# Shaping a minibinder against an archaeal Lrp/AsnC regulator

The target, an archaeal Lrp/AsnC family transcriptional regulator: MMTMGSDMEQALTALYGEDQVAAVITLKVDTKEADRIATEIAKFDVVYDVYLVTGDTDIVAKARFKNYKGLKDFVLSSLAPISGIKDTKTLMVVTTYKEGGQSRAQS

The starting binder, 87 residues long: NPNKKKLKKLYKKLDKLLDEFEKEIKKDNDEKAEKILKEIIKLIFEIIKRLKKEDDEEVEKEAKKLKEILLELYMIVLDKEFKKAKQ

Structure prediction before any mutation:
């Protein structure tokens, strides 16, 4: 698995360039732990938004990384050790049309 | 057009490899899944290279779709690795 991730990171960097990587990460957590977990996630410098939400997921975080390795390391080395996380889903941002109330355009 | 004929063959091969990758990932057969993924990566790069030989306004749309396929495969791998890391 380590080799598979590294090959993909190199390929994605070659195809998308070395621009910043953005992701929306959803987390299912133990309900009684939700506030603690969200607070811990909010402390990571790569995370710029964190919300407790209603519905099929519990926490939504928005994060930015220097590259795909940074994303992998965050998910596997920073999020995975947090007690009480049941599941995560990482949604890669392909294009940002608006952020922080301001319009954006990416090619 | 020989290049367009080759592209059709490469797209069919890609569809087959994607199906095989999904089967092996579901079986937790990491060794086979890794070998298939390496083939998919090589194939995506070859298809993009051949698309650029076509002076066609659709080239960028098709290249974007291929990049998004690889991105989705990365998410599948990452999700699987997260579950292993939680154990």
């Amino acid at each position: 698995m380590m080799t598979m991730g590294s090959d993909m990171e190199q390929a994605l960097t070659a195809l998308y360039g070395e621009d910043q990587v953005a992701a929306v990460i959803t987390l299912k957590v133990d309900t009684k732990e939700a506030d603690r977990i969200a607070t811990e996630i909010a402390k990571f410098d790569v995370v710029y938004d964190v919300y407790l939400v209603t519905g099929d997921t519990d926490i939504v975080a928005k994060a930015r990384f220097k590259n795909y390795k940074g994303l992998k390391d965050f998910v596997l080395s920073s999020l995975a050790p947090i007690s009480g996380i049941k599941d995560t889903k990482t949604l890669m941002v392909v294009t940002t049309y608006k952020e922080g109330g301001q319009s954006r355009a990416q090619s | 057009n020989p290049n367009k004929k080759k592209l059709k063959k490469l797209y069919k091969k890609l569809d087959k490899l994607l199906d095989e990758f999904e089967k092996e990932i579901k079986k937790d057969n990491d060794e086979k899944a890794e070998k298939i993924l390496k083939e998919i990566i090589k194939l995506i790069f070859e298809i993009i290279k051949r698309l650029k030989k076509e002076d066609d306004e659709e080239v960028e749309k098709e290249a974007k779709k291929l990049k998004e396929i690889l991105l989705e495969l990365y998410m599948i791998v990452l999700d699987k690795e997260f579950k292993k890391a939680k154990q």

Binder helices 2 and 3 lie against the target's N-terminal stretch (Met1 to Tyr16), a helical region (Tyr68 to Ala80) and a strand (Lys86 to Met92). All structures here are modelled, and every effect on binding is a computed judgment of the interface, with nothing measured. Each trial makes replacements in the binder's best version so far, the parent sequence.

## The rim of the site

Were the binder to carry alanine 85 to isoleucine, how would it fare against the parent sequence? Prediction: likely better.

Ala85 only grazes target Leu76 and Ala80, whereas isoleucine rests against both. The larger side chain probably fills a hydrophobic gap, and it is carried forward.

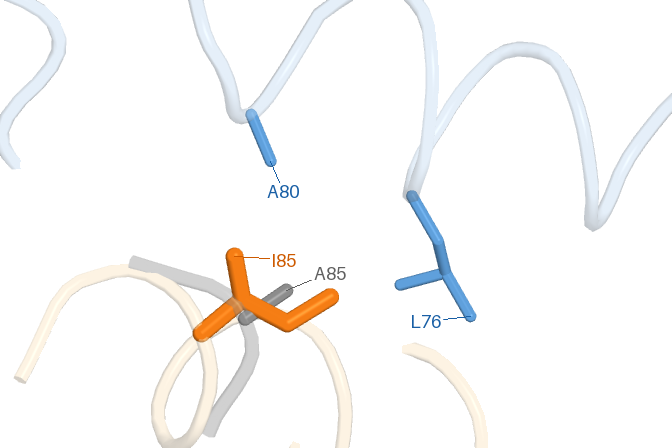
Alanine 85 to isoleucine beside target Leu76 and Ala80, with the old side chain gray, the new one orange and target residues blue. Throughout, dashed lines are the polar contacts of just the one model drawn; the text goes by what most predictions agree on, which may be fewer bonds.

Do isoleucine 25 to lysine and glutamate 34 to glutamine make a stronger binder? Prediction: no, weaker.

Position 25 has no lasting target contact either way, and Gln34 keeps the contact with target Met4. Binder Asp30 loses target Met1, but the contacts offer little explanation. The parent sequence stays.

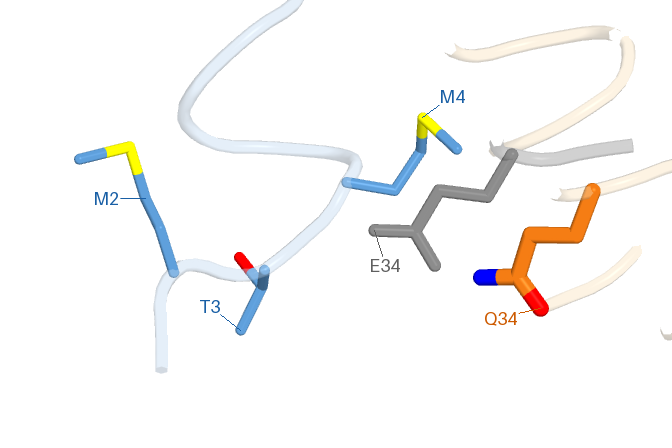
Glutamate 34 to glutamine, with target Met2, Thr3 and Met4.

Is binding enhanced by aspartate 79 to glutamate with lysine 83 to glycine? Prediction: no, essentially unaltered.

Asp79 brushes target Thr88, while the longer glutamate reaches target Lys89. Glycine gives up a faint contact with target Asp87. Neither is kept.

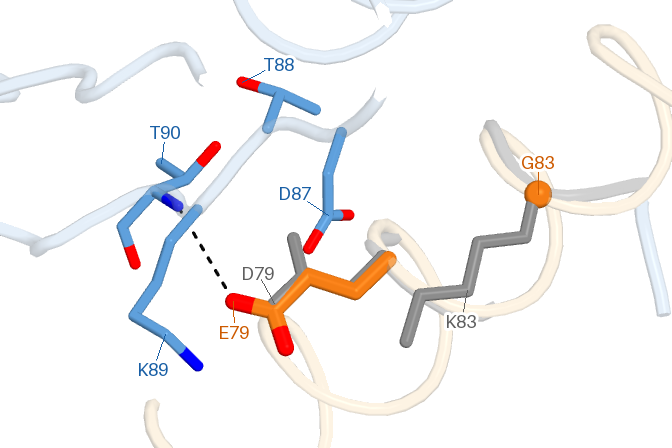
Aspartate 79 to glutamate and lysine 83 to glycine, with target Asp87 to Thr90.

## Along helix 3

Is leucine 70 to isoleucine an improvement or a regression? Prediction: neither; it performs on par.

Leu70 meets target Met8, Ala11 and Leu12; isoleucine shifts to Leu12 and Leu15. This hydrophobic surface seems to accept either shape, and leucine remains.

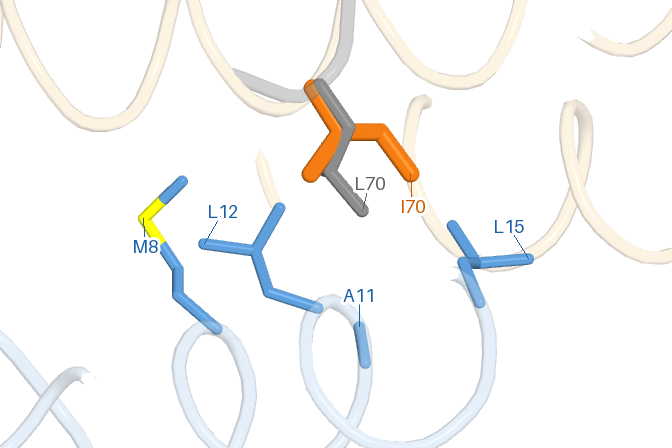
Leucine 70 to isoleucine, with target Met8, Ala11, Leu12 and Leu15.

Does glutamate 68 to glutamine improve recognition of the target? Prediction: no, recognition is unaffected.

Both side chains lie against target Val94. The backbones of binder residues 67 and 68 gain hydrogen bonds to target Tyr16, without evident benefit. The charge looks dispensable, but the parent sequence stands.

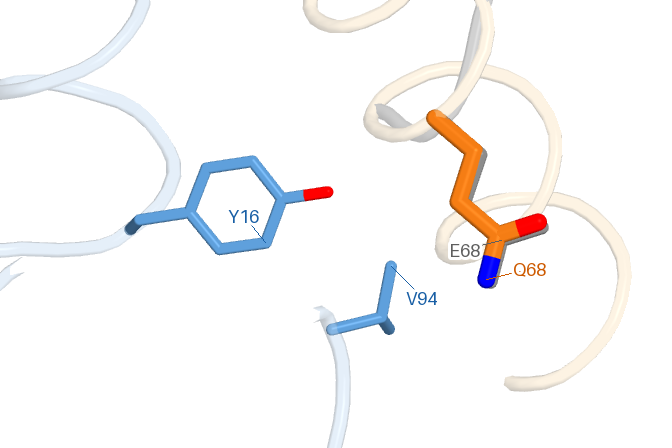
Glutamate 68 to glutamine, with target Tyr16 and Val94.

How would a binder carrying glutamate 68 to lysine and leucine 70 to tyrosine fare? Prediction: likely level with the parent sequence.

Lysine loosens the contact with target Val94. Tyrosine keeps leucine's partners, adds target Leu15 and hydrogen bonds to the target Met8 backbone. Binder Leu71 and Met75 each lose some contact, so gains and losses may cancel. The pair is dropped.

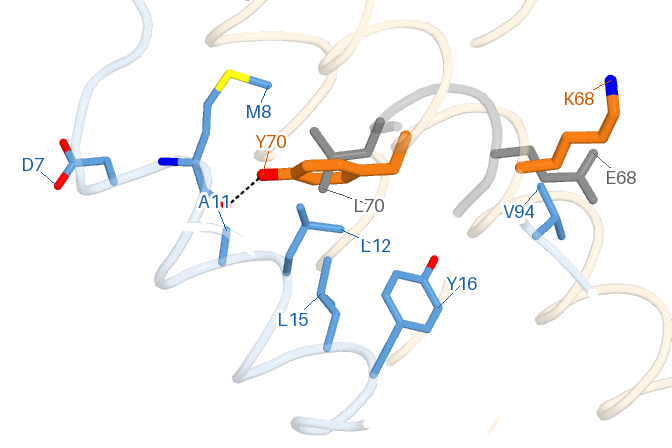
Leucine 70 to tyrosine and glutamate 68 to lysine, with target Asp7, Met8, Ala11, Leu12, Leu15, Tyr16 and Val94.

Is the variant with glutamate 81 to lysine and phenylalanine 82 to tyrosine a stronger binder? Prediction: no, equivalent.

Lysine touches target Leu76 as glutamate does. The ring at 82 keeps target Val75, Leu79, Ala80 and Thr88 but lets go of Ile85 and Asp87. Holding most of this hydrophobic patch appears sufficient. Neither replacement is retained.

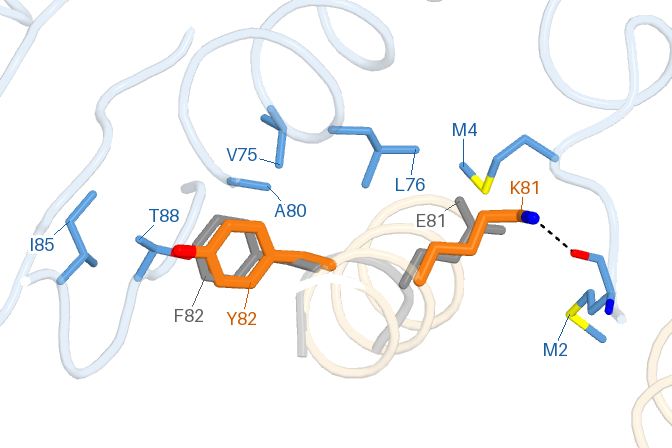
Phenylalanine 82 to tyrosine and glutamate 81 to lysine, with target Met2, Met4, Val75, Leu76, Ala80, Ile85 and Thr88.

Do leucine 70 to arginine and glutamate 81 to tyrosine enhance binding? Prediction: no, it is greatly diminished.

The complex cannot be modelled reliably, so the new contacts are unknown. Arginine would bring a charge among target Met8, Ala11 and Leu12, a plausible cost, but the tyrosine replacing glutamate near target Leu76 could also be responsible. Both are discarded.

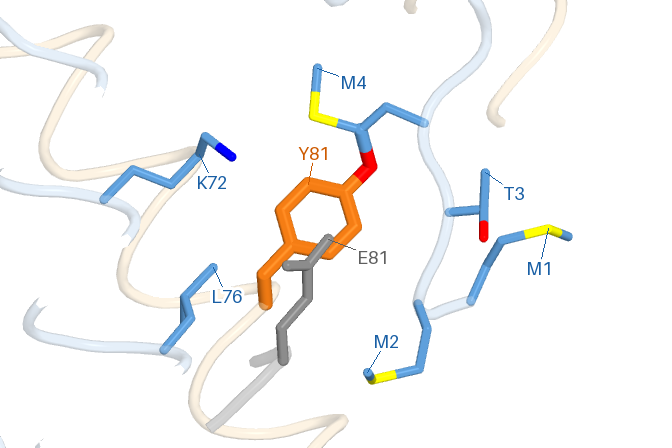
Glutamate 81 to tyrosine, with target Met1 to Met4, Lys72 and Leu76.

Are tyrosine 74 to phenylalanine and lysine 84 to asparagine, together, an improvement or a regression? Prediction: an improvement.

Phenylalanine gives up hydrogen bonds to target Glu9 and the Tyr68 backbone. It stays against target Met8, Glu9, Leu12 and Tyr68, and adds Leu71 and Met92, a largely nonpolar setting that suits a plain ring. Asn84 loses a slight contact with target Met1, while binder Glu81 gains a hydrogen bond to the target Gly5 backbone. Credit cannot be divided, and both replacements enter the parent sequence.

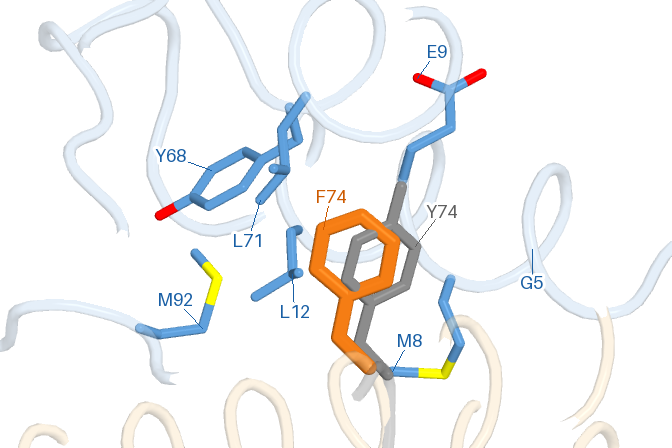
Tyrosine 74 to phenylalanine, with target Gly5, Met8, Glu9, Leu12, Tyr68, Leu71 and Met92.

## The target's N-terminal helix and its strand

Does isoleucine 25 to leucine improve recognition? Prediction: no, recognition worsens.

Ile25 skims target Met4, and leucine skims Met2 instead. Binder Glu34 and Leu37 also lose Met4, suggesting that this small change unsettles the target's N-terminus. Isoleucine stays.

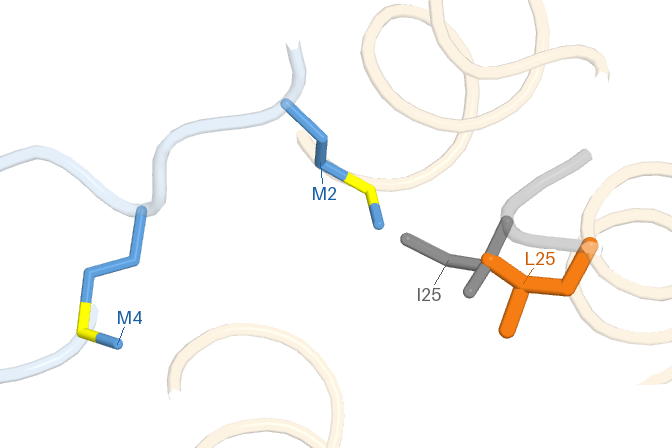
Isoleucine 25 to leucine, with target Met2 and Met4.

Were the binder to carry leucine 37 to proline and leucine 71 to lysine, how would it compare? Prediction: likely worse.

Proline keeps target Met4 but loses Met8, and may distort helix 2. Lysine keeps target Met92 but trades Leu12 and Tyr68 for Tyr16, putting charge on a hydrophobic surface. Either could hurt, so both leucines remain.

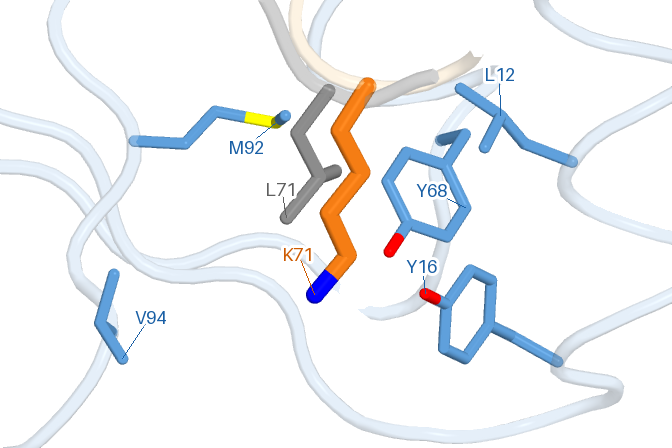
Leucine 71 to lysine, with target Leu12, Tyr16, Tyr68, Met92 and Val94.

Do methionine 75 to glutamate and lysine 86 to isoleucine yield a stronger binder? Prediction: yes, stronger.

Like methionine, glutamate lies along target Thr90, Leu91 and Met92, but it adds a hydrogen bond to the Met92 backbone, which may suit an exposed strand edge. Lys86 hydrogen bonds to the backbones of target Ala80 and Ile82; isoleucine forfeits those bonds and settles against target Ala80 and Lys86. Either could supply the gain, and both are carried forward.

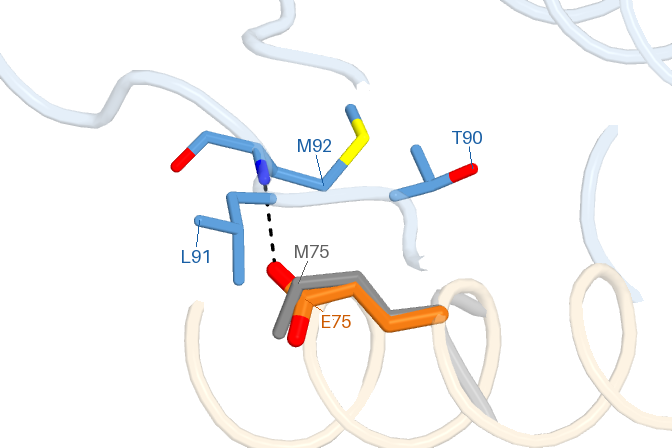
Methionine 75 to glutamate, with target Thr90, Leu91 and Met92.

## Where helices 2 and 3 meet the target

Is binding enhanced by isoleucine 48 to phenylalanine with phenylalanine 74 to tyrosine? Prediction: no, essentially unchanged.

Position 48 keeps target Leu15 and Tyr16. Tyr74 regains its hydrogen bond to the target Tyr68 backbone and loses Lys72. The tie cautions against crediting the earlier gain to hydroxyl removal alone. The pair is set aside.

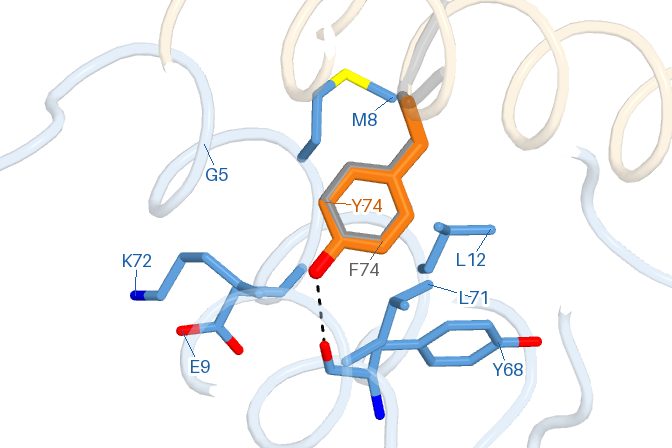
Phenylalanine 74 to tyrosine, with target Gly5, Met8, Glu9, Leu12, Tyr68, Leu71 and Lys72.

Is leucine 37 to tryptophan an improvement or a regression? Prediction: a regression.

Tryptophan keeps target Met4 and Met8 and adds a hydrogen bond to Asp7. However, binder Glu34 loses target Met4, and binder Ile41 loses target Ala11. The bulky ring may displace its neighbors, so leucine stays.

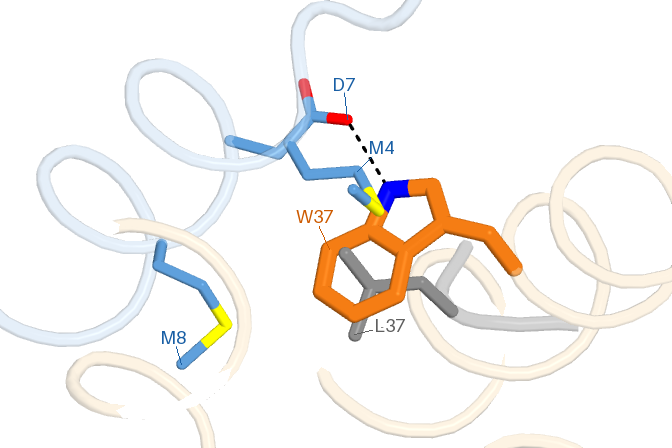
Leucine 37 to tryptophan, with target Met4, Asp7 and Met8.

Do phenylalanine 74 to methionine and glutamate 75 to aspartate improve recognition? Prediction: no, it worsens.

Aspartate preserves glutamate's strand contacts and hydrogen bond. Methionine loses target Leu71, Lys72 and Met92, although its backbone hydrogen bonds to Tyr68. Removing the ring is the likelier cause, but this trial does not isolate it. Neither is kept.

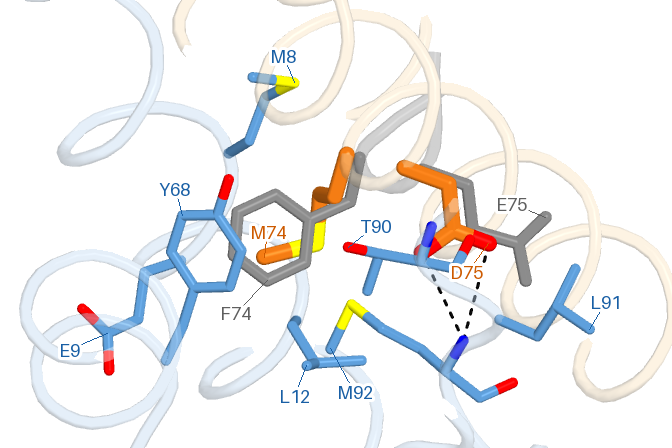
Phenylalanine 74 to methionine and glutamate 75 to aspartate, with target Met8, Glu9, Leu12, Tyr68 and Thr90 to Met92.

How would the binder fare with leucine 37 to phenylalanine and glutamate 81 to tyrosine? Prediction: likely far worse.

Phe37 adds target Asp7, with the same losses at binder Glu34 and Ile41 seen with tryptophan. Glu81 hydrogen bonds to the target Met4 and Gly5 backbones; tyrosine loses the Gly5 bond and leans on Met2 and Met4. Two rings may crowd the target's N-terminus. Both large declines involve Tyr81, though never alone, and this pair is rejected.

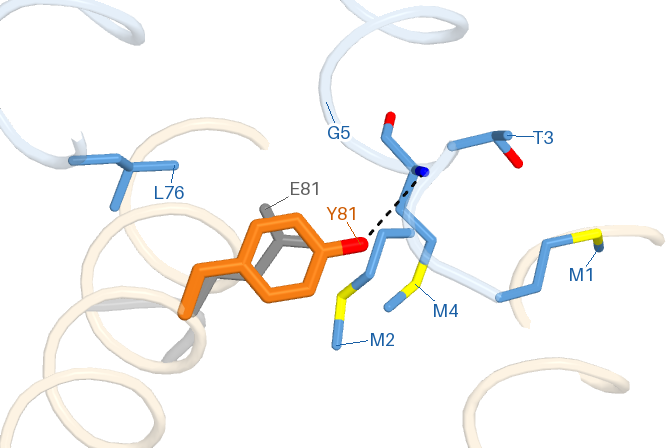
Glutamate 81 to tyrosine, with target Met1 to Gly5 and Leu76.

## Around the hydrophobic center

Is the variant with isoleucine 48 to tryptophan and aspartate 79 to glutamate a stronger binder? Prediction: no, equivalent.

Tryptophan keeps target Leu15 and Tyr16, so position 48 seems to have room. Glutamate keeps target Lys89, but loses aspartate's hydrogen bond to the Thr90 backbone and approaches the like-charged target Asp87. A new salt bridge from binder Lys38 to target Asp7 may compensate. The parent sequence is unchanged.

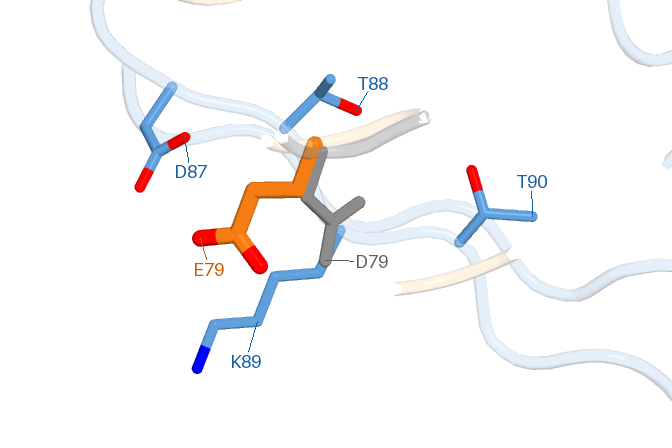
Aspartate 79 to glutamate, with target Asp87 to Thr90.

Do valine 77 to isoleucine and isoleucine 86 to valine enhance binding? Prediction: no, it is essentially unaltered.

Position 77 retains target Met4 and Met8, while the shorter Val86 keeps target Ala80 and loses target Lys86. Both spots seem tolerant of small size changes, and neither replacement is adopted.

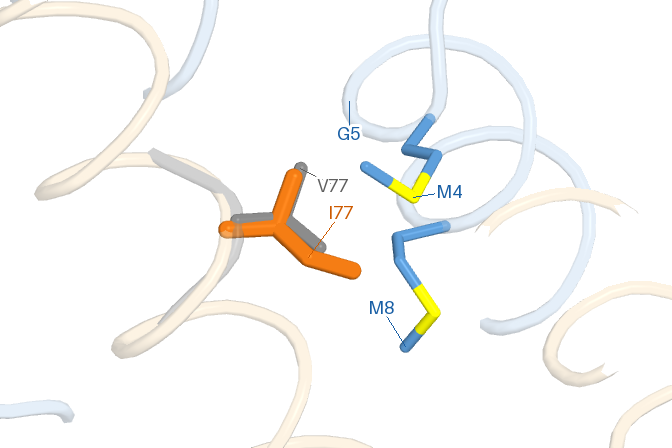
Valine 77 to isoleucine, with target Met4, Gly5 and Met8.

Is leucine 66 to alanine an improvement or a regression? Prediction: a regression.

Leu66 makes only glancing contact with target Tyr16, and alanine makes no stable contact. The binder's Ala63 backbone also loses its hydrogen bond to Tyr16, and binder Phe74 loses target Glu9 and Lys72. Leucine may brace helix 3 from within, and it stays.

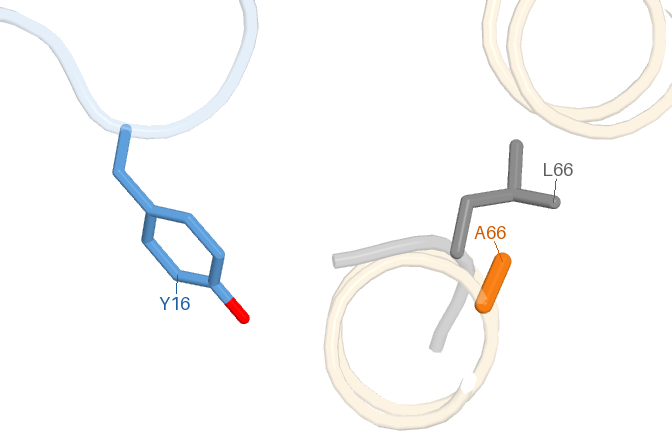
Leucine 66 to alanine, with target Tyr16.

## What this target wants from a binder

The best design carries Phe74, Glu75, Asn84, Ile85 and Ile86. It is predicted to bind far better than the starting binder, with a confidently modelled interface.

Its sequence: NPNKKKLKKLYKKLDKLLDEFEKEIKKDNDEKAEKILKEIIKLIFEIIKRLKKEDDEEVEKEAKKLKEILLELFEIVLDKEFKNIIQ

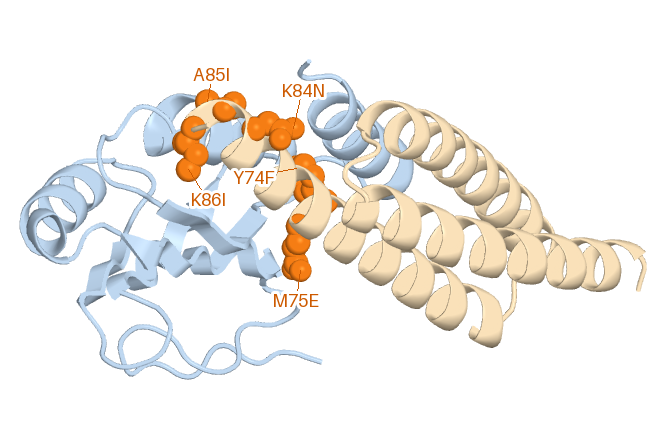
The whole final complex, target pale blue and binder pale orange, with side chains that differ from the start as orange spheres.

The predictions favor a continuous hydrophobic face. Binder Leu37, Ile41, Phe45, Ile48, Leu70 and Val77 cover the target from Met4 to Tyr16. Binder Leu71 and an aromatic ring at 74 bridge target Leu12, Tyr68 and Met92. Binder Leu78, a ring at 82 and branched hydrophobic side chains at 85 and 86 cover the region around target Leu76 and Ala80, with Ile85 the one gain traced to a single replacement.

Polar groups fit at the edges, where binder Glu75 and Asp79 meet the target strand's backbone and Glu81 meets that of target Met4 and Gly5. Positions 48 and 68 appear permissive.

The predictions argue against tryptophan at 37, leucine at 25 and alanine at 66, the latter two despite little direct contact. On evidence from paired replacements only, they also disfavor positive charge at 25, 70 or 71, proline or phenylalanine at 37, loss of the ring at 74, and tyrosine at 81.